Biochemist: The target is a thioredoxin family protein from Bacillaceae: MNDKKSIIYFYTKNNCKLCEDVKQLLQILQMDYQFTIVEQNIYKNDTLLEKYFLHIPVVKAGDMEISAEEISFATLEQFLQEHLT

The starting minibinder is: SAPRRFLRGVLRRGSAEMRRRNPRVADQLERLLRAVEARDRGVSAESLYESLSPDAQIALARALLEARGSKRPPEFVRPSAIVDFIAYAAGLQ

Modelled complex:
Amino acid sequence: MNDKKSIIYFYTKNNCKLCEDVKQLLQILQMDYQFTIVEQNIYKNDTLLEKYFLHIPVVKAGDMEISAEEISFATLEQFLQEHLT
Amino acid sequence: SAPRRFLRGVLRRGSAEMRRRNPRVADQLERLLRAVEARDRGVSAESLYESLSPDAQIALARALLEARGSKRPPEFVRPSAIVDFIAYAAGLQ
Repeated sequence: MNDKKSIIYFYTKNNCKLCEDVKQLLQILQMDYQFTIVEQNIYKNDTLLEKYFLHIPVVKAGDMEISAEEISFATLEQFLQEHLT
Repeated sequence: SAPRRFLRGVLRRGSAEMRRRNPRVADQLERLLRAVEARDRGVSAESLYESLSPDAQIALARALLEARGSKRPPEFVRPSAIVDFIAYAAGLQ
């Protein structure tokens, strides 16, 4: 087993119901998968804002990303299974 | 600010590119550009966005995606994401 937990970046903003829903899915998945959520508000960083403002919420593992239009519980779980090690 | 300059550039280029094919959309994008430049704090970003026709809303989403190098279909862009960005970039509510 890897001695370090994998890091999952979660790109979001304040007052975003869909972002809250996806965060809850991630927290449920933490019951079965080992990872740390690093939440980043894109409106506090112009580089993140320019990259993600049309796509939030975004979940990133390594170089791979999944955005709100793709996320269900099943697709988010599959994404984590494919990218956590 | 960098977000404001980005939004202005997108609107200017988008209006120009649309001018021949759909002059009504080009006009609407230009009006939005002028509203962003005026910084009229009595106008909300939501009201500006909702004043756009559906065709202009799609054109705006496409222009923003293209400026970011994204190939995502414009119909997958959430209107609230655009409204929030306009509010932030233009200093509106």

Structural biologist: Every structure and every effect on binding here is a computed prediction, and none is a measurement.

Biochemist: How would you characterise the effect of M18->E on binding?

Structural biologist: Neutral: predicted binding is essentially unaltered. Position 18 lies in the binder's first helix, where neither methionine nor glutamate makes steady contact with the target. The starting sequence remains the working design.

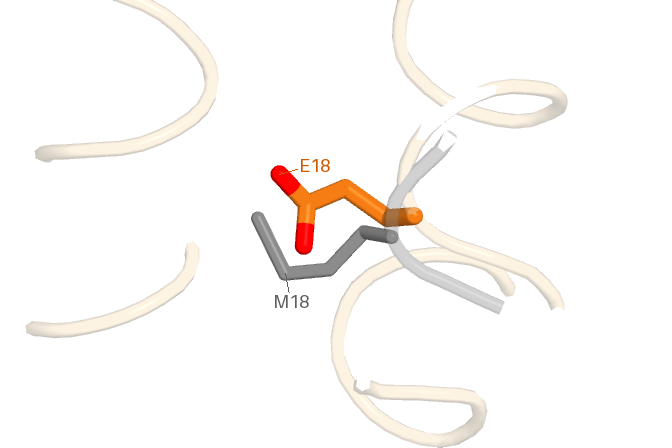
M18->E has no target residue close enough to draw; close-ups show the old side chain in gray, the new in orange and target residues in blue. In every panel, a dashed line is a polar contact in that particular model; some don't hold up in repeat predictions, and the text doesn't count them.

Biochemist: Give me a call on A2->K: keep, cut or indifferent?

Structural biologist: Indifferent; modelled binding is about flat. The alanine in helix 1 only grazes the target's D46 and E50, whereas lysine lies against E50 and forms a salt bridge. An exposed charge pair may gain little over contact with water. A2 stays.

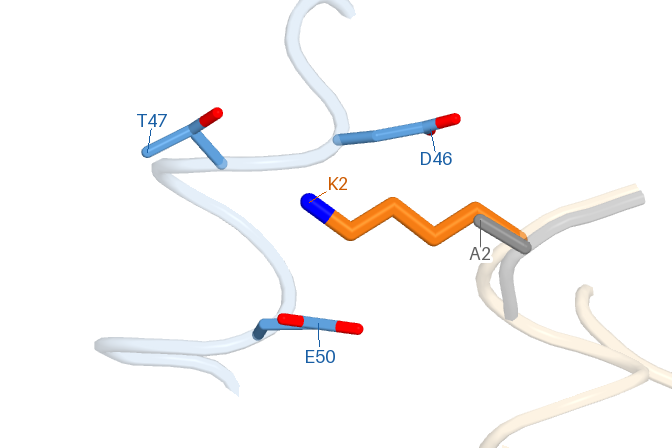
A2->K, with target residues D46, T47 and E50.

Biochemist: Does P3->V with Y88->H reduce affinity?

Structural biologist: No, predicted affinity increases. In helix 1, valine keeps proline's contacts with the target's D46 and L49 and adds E50. In helix 5, histidine sits against the target's Y43 and L49, as tyrosine does. Either substitution could be responsible, and both enter the working design.

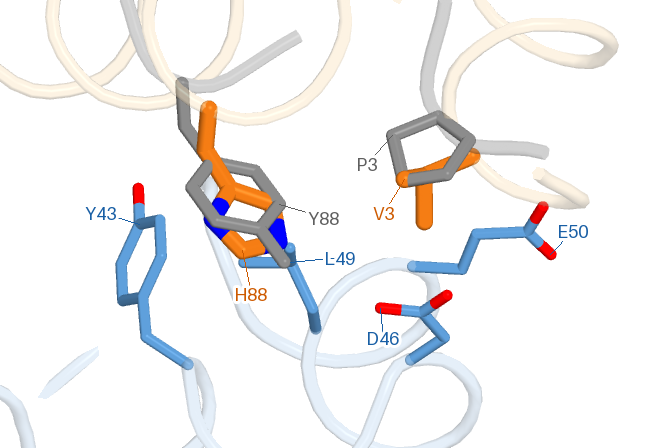
P3->V and Y88->H, with target residues Y43, D46, L49 and E50.

Biochemist: What happens when the binder carries S1->D and R72->N?

Structural biologist: Binding is predicted to deteriorate. The terminal serine brushes the target's D46, while aspartate has no steady contact. In the binder's loop, R72 hydrogen-bonds to the target's L54 backbone, and both packs and pairs its charge with E69. Asparagine offers only a hydrogen bond to E69. Binder R68 also loses its salt bridge to E50. Reduced loop contact may matter, but the substitutions cannot be separated, and both are dropped.

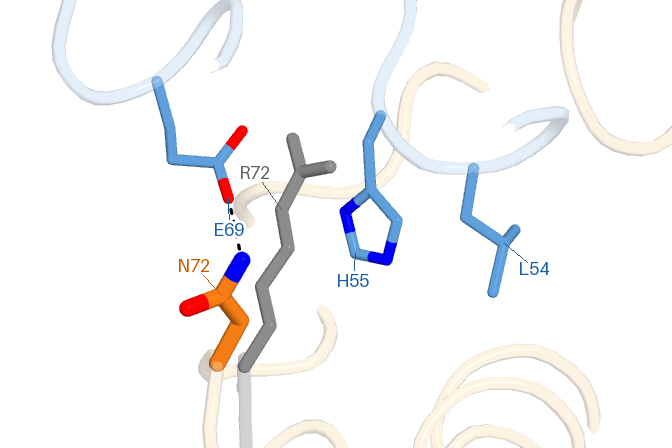
R72->N, with target residues L54, H55 and E69.

Biochemist: How would you describe the effect of V3->K?

Structural biologist: Strongly unfavourable: predicted binding suffers greatly. Valine nestles against the target's D46, L49 and E50, but with lysine the binder cannot be placed reliably. Despite the neighbouring acids, this spot seems to prefer a nonpolar side chain against L49. V3 stays.

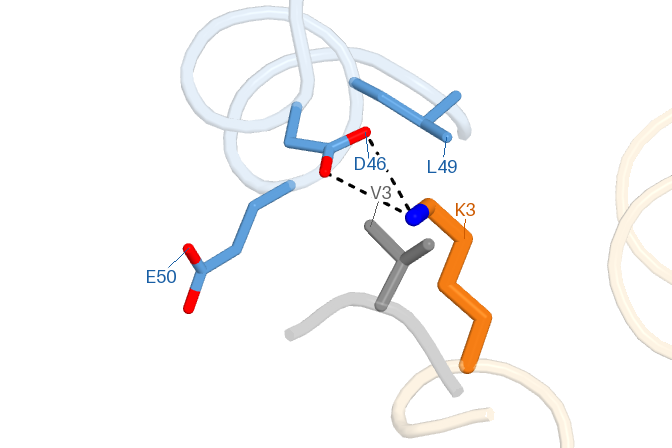
V3->K, with target residues D46, L49 and E50.

Biochemist: Keep or cut R72->I with F85->V?

Structural biologist: Cut; computed binding is far worse. The pair removes the arginine that engages the target's L54 and E69, and the helix 5 ring that rests on its L49 and F53. No trustworthy pose emerges. Valine may leave that hydrophobic patch underfilled, though neither substitution is isolated.

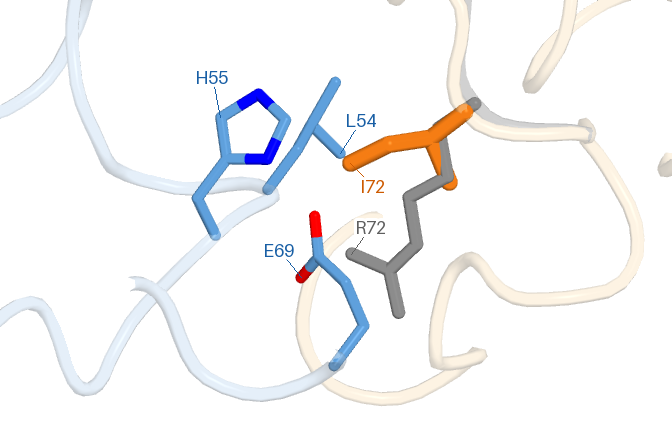
R72->I, laid onto the earlier design's pose, with target residues L54, H55 and E69.

Biochemist: Does R78->L weaken binding?

Structural biologist: No, modelled affinity rises. This loop arginine hydrogen-bonds to the target's I56 backbone, whereas leucine lightly touches C16, L18, I56 and P57. That nonpolar neighbourhood plausibly suits an uncharged side chain. Other contacts shift too: binder S70 gains a hydrogen bond to H55 and F76 meets E69, while R68 trades its E50 salt bridge for contact with L54. L78 joins the working design.

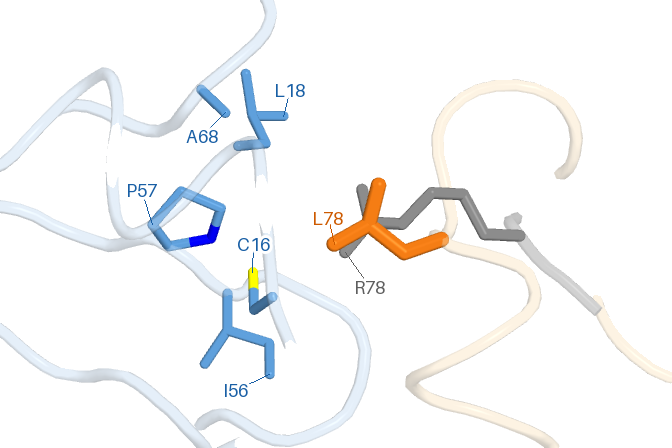
R78->L, with target residues C16, L18, I56, P57 and A68.

Biochemist: What does S80->E do to binding?

Structural biologist: It probably deteriorates, according to the prediction. Serine in helix 5 hydrogen-bonds to the target's K13. Glutamate merely lies against that lysine, with no salt bridge despite the opposite charge. The short hydroxyl seems better placed, so S80 stays.

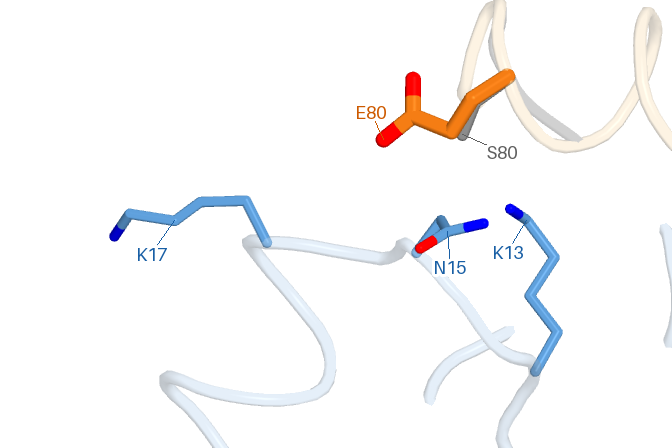
S80->E, with target residues K13, N15 and K17.

Biochemist: How would you characterise L78->F?

Structural biologist: Unfavourable: predicted binding suffers. The ring presses on the target's L18, replacing leucine's light contacts. Binder R72 gains hydrogen bonds to H55 and S67, but S70 loses its bond to H55 and S80 its bond to K13. The extra bulk may nudge the binder out of register. L78 stays.

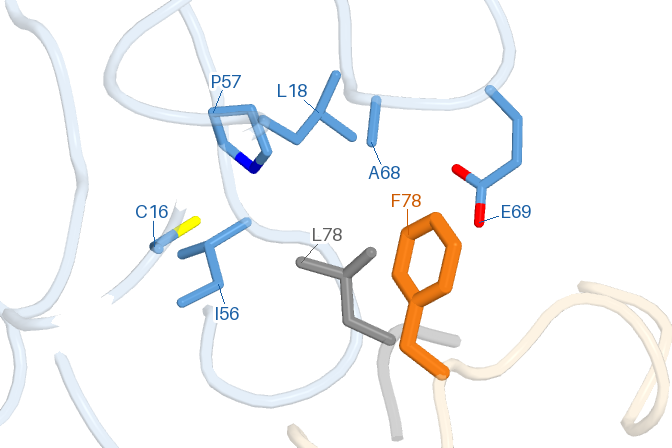
L78->F, with target residues C16, L18, I56, P57, A68 and E69.

Biochemist: What is your call on A81->N?

Structural biologist: Keep; predicted binding improves greatly. Alanine in helix 5 simply rests on the target's I56. Asparagine hydrogen-bonds to both the I56 backbone and K13, and binder S80 adds a backbone bond to K13. Binder R72 also shifts from the target's L54 backbone toward S67 and E70. A short amide that can both donate and accept hydrogen bonds probably explains the gain. N81 enters the working design.

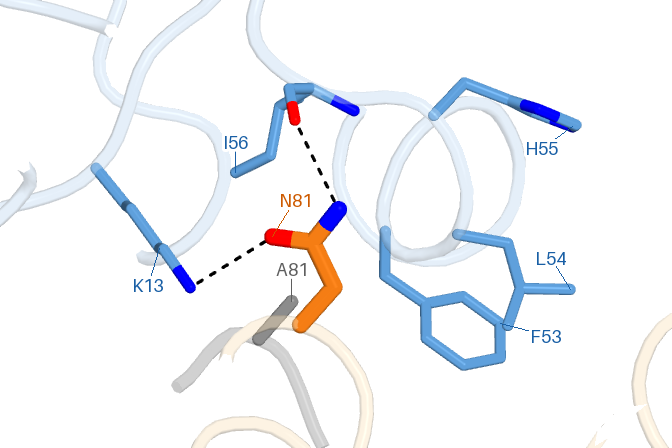
A81->N, with target residues K13, F53, L54, H55 and I56.

Biochemist: Does F6->I with V77->K lower affinity?

Structural biologist: Yes, computed affinity falls sharply. F6 in helix 1 lies against the target's F53, while isoleucine contacts E50 instead. The loop valine skims the target's L54, and lysine has no steady partner. Losing the aromatic pairing is a plausible cause, but the lysine could contribute. Neither is kept.

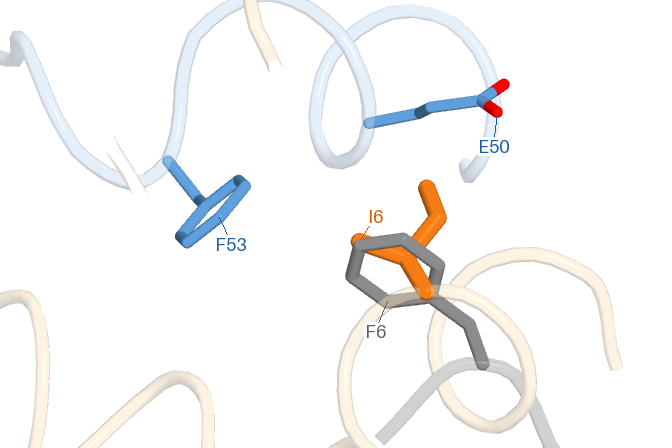
F6->I, with target residues E50 and F53.

Biochemist: What happens with S70->D?

Structural biologist: Predicted binding stays about level. The loop serine now only just reaches the target's H55. Aspartate hydrogen-bonds to it, as does binder R72, but R72 loses its salt bridge to the target's E70. These changes may cancel, and S70 stays.

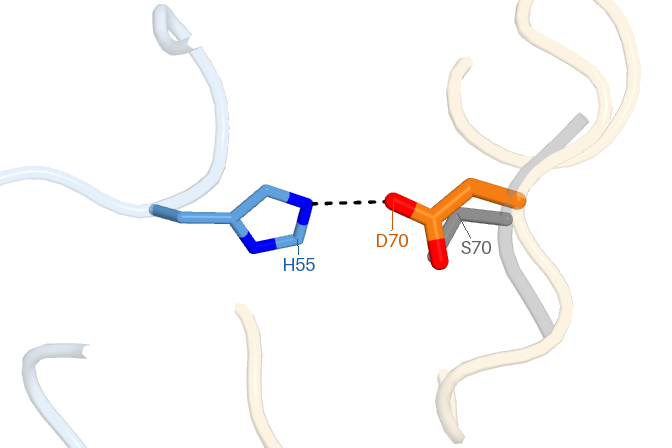
S70->D, with target residue H55.

Biochemist: What is the effect of S70->Q together with N81->V?

Structural biologist: Very unfavourable: modelled binding drops steeply. Glutamine makes fuller contact with the target's H55 than serine does. Valine touches F53 but cannot make asparagine's hydrogen bonds to K13 and I56, and binder R72 loses its links to H55, S67 and E70. Given the earlier gain from N81 alone, I suspect its removal, though glutamine may share the blame. Both are discarded.

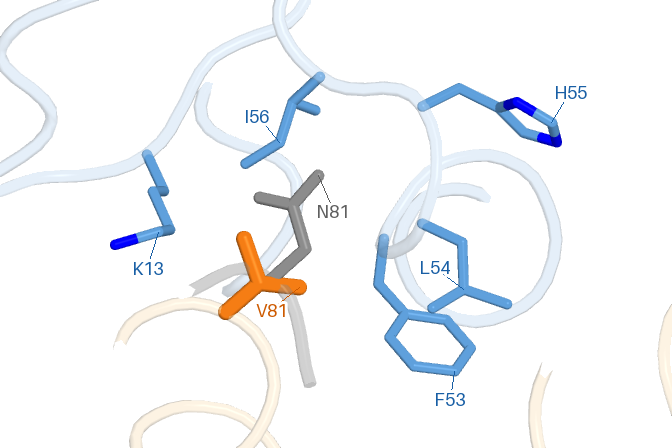
N81->V, with target residues K13, F53, L54, H55 and I56.

Biochemist: Keep, cut or indifferent on R68->P?

Structural biologist: Cut; binding is expected to worsen. The arginine in helix 4 lies across the target's E50 and F53, whereas proline makes no lasting contact. Proline also lacks the backbone NH that helices use for hydrogen bonding, so local distortion may add to the cost.

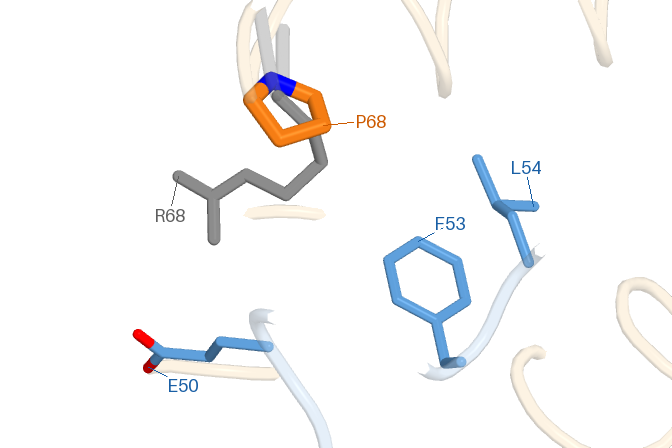
R68->P, with target residues E50, F53 and L54.

Biochemist: Does R68->L with D84->N reduce affinity?

Structural biologist: Yes, predicted affinity decreases greatly. Leucine retains contact with the target's F53 but exchanges E50 for L54. In helix 5, asparagine still touches the target's K13 but lacks aspartate's salt bridge, and binder S80 loses a hydrogen bond to that lysine. Both substitutions remove a charge beside an opposite one, so either could matter. Neither is carried forward.

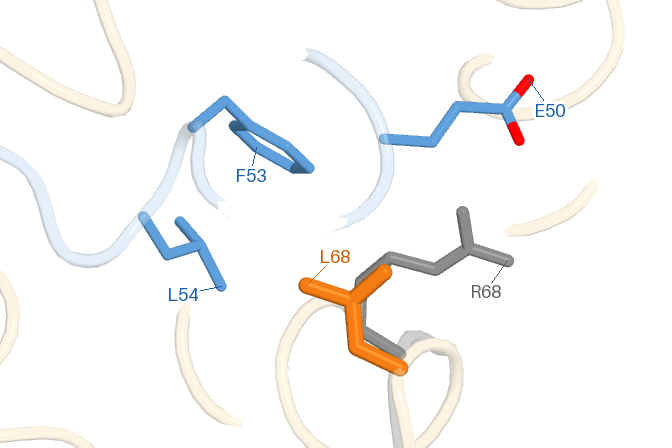
R68->L, with target residues E50, F53 and L54.

Biochemist: What happens when the binder carries D84->E alone?

Structural biologist: Modelled binding deteriorates severely. Glutamate preserves the salt bridge to the target's K13 and also reaches Y43, but binder S80 again loses a hydrogen bond to K13. The extra methylene may upset the geometry around that lysine, although the contacts hardly explain so large a drop. D84 stays.

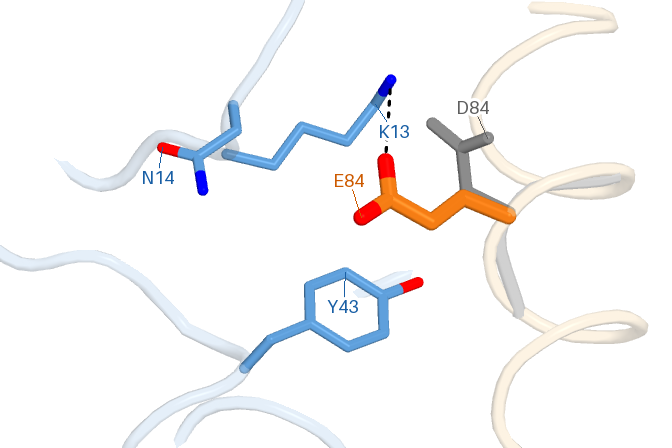
D84->E, with target residues K13, N14 and Y43.

Biochemist: How would you characterise V3->I with R72->L?

Structural biologist: Favourable: predicted binding improves. Valine by now only grazes the target's L49, while the larger isoleucine settles against L49 and E50. Leucine gives up arginine's hydrogen bond to the target's S67 and salt bridges to E69 and E70, yet packs against H55 and E69. Binder S70 regains its hydrogen bond to H55. The credit cannot be divided, but those salt bridges appear dispensable here. Both substitutions join the working design.

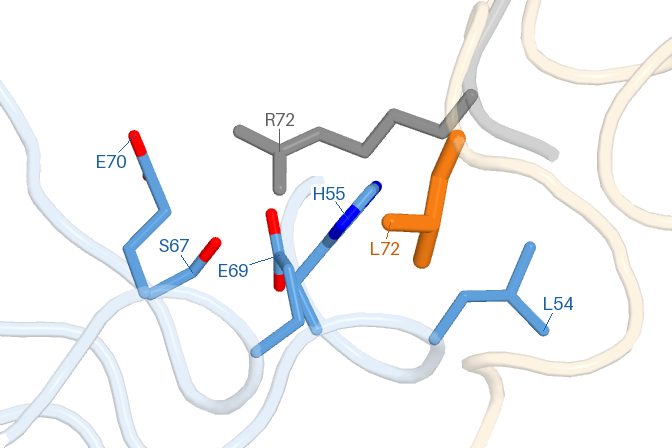
R72->L, with target residues L54, H55, S67, E69 and E70.

Biochemist: What is your call on L65->H?

Structural biologist: Cut; computed binding is much worse. Leucine in helix 4 sits against the target's L54, which histidine scarcely reaches. Binder V77 and N81 gain contacts with L54, but evidently do not compensate. A polar ring seems a poor replacement in this hydrophobic contact.

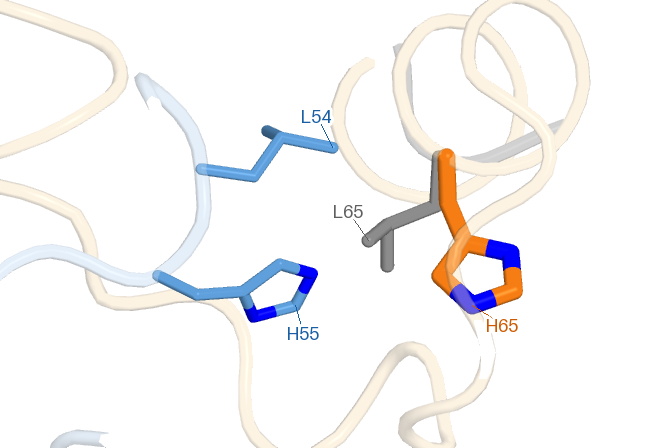
L65->H, with target residues L54 and H55.

Biochemist: Which design is best overall?

Structural biologist: The one carrying P3->I, R72->L, R78->L, A81->N and Y88->H. It has a confidently modelled interface and is predicted to bind far better than the start.

Its sequence is: SAIRRFLRGVLRRGSAEMRRRNPRVADQLERLLRAVEARDRGVSAESLYESLSPDAQIALARALLEARGSKLPPEFVLPSNIVDFIAHAAGLQ

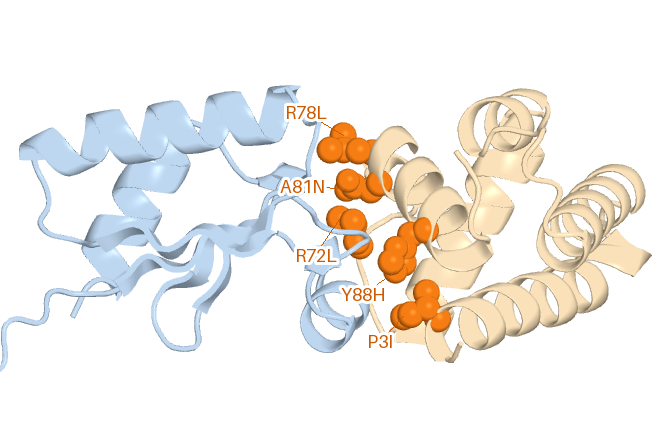
The final complex, with the target pale blue, the binder pale orange and side chains that differ from the start as orange spheres.

Biochemist: So what does this target want from a binder?

Structural biologist: The predictions favour hydrophobic cover over the target's L49, F53 and L54. The binder supplies it with aliphatic I3, L64 and L65 and aromatic F6 and F85. Alongside them, H88 rests on the target's Y43 and L49, and the long R68 spans E50 and F53.

They also favour short polar side chains around the target's K13: binder S80 and N81 for hydrogen bonds, and D84 for a salt bridge. N81, which also reaches the I56 backbone, gives the largest predicted gain from a single substitution. In the binder's loop, leucine does better at 78 than arginine or phenylalanine, and leucine is accommodated at 72, against the target's H55 and E69.

The predictions argue against lysine at binder position 3, histidine at 65, proline at 68 and glutamate at 80 or 84. Replacing F6, N81 or F85 with an aliphatic residue also looks risky, though that evidence comes from paired substitutions. Added charges at 2, 18 and 70 bring no clear benefit, so a well-fitting side chain appears to count for more than an extra charge.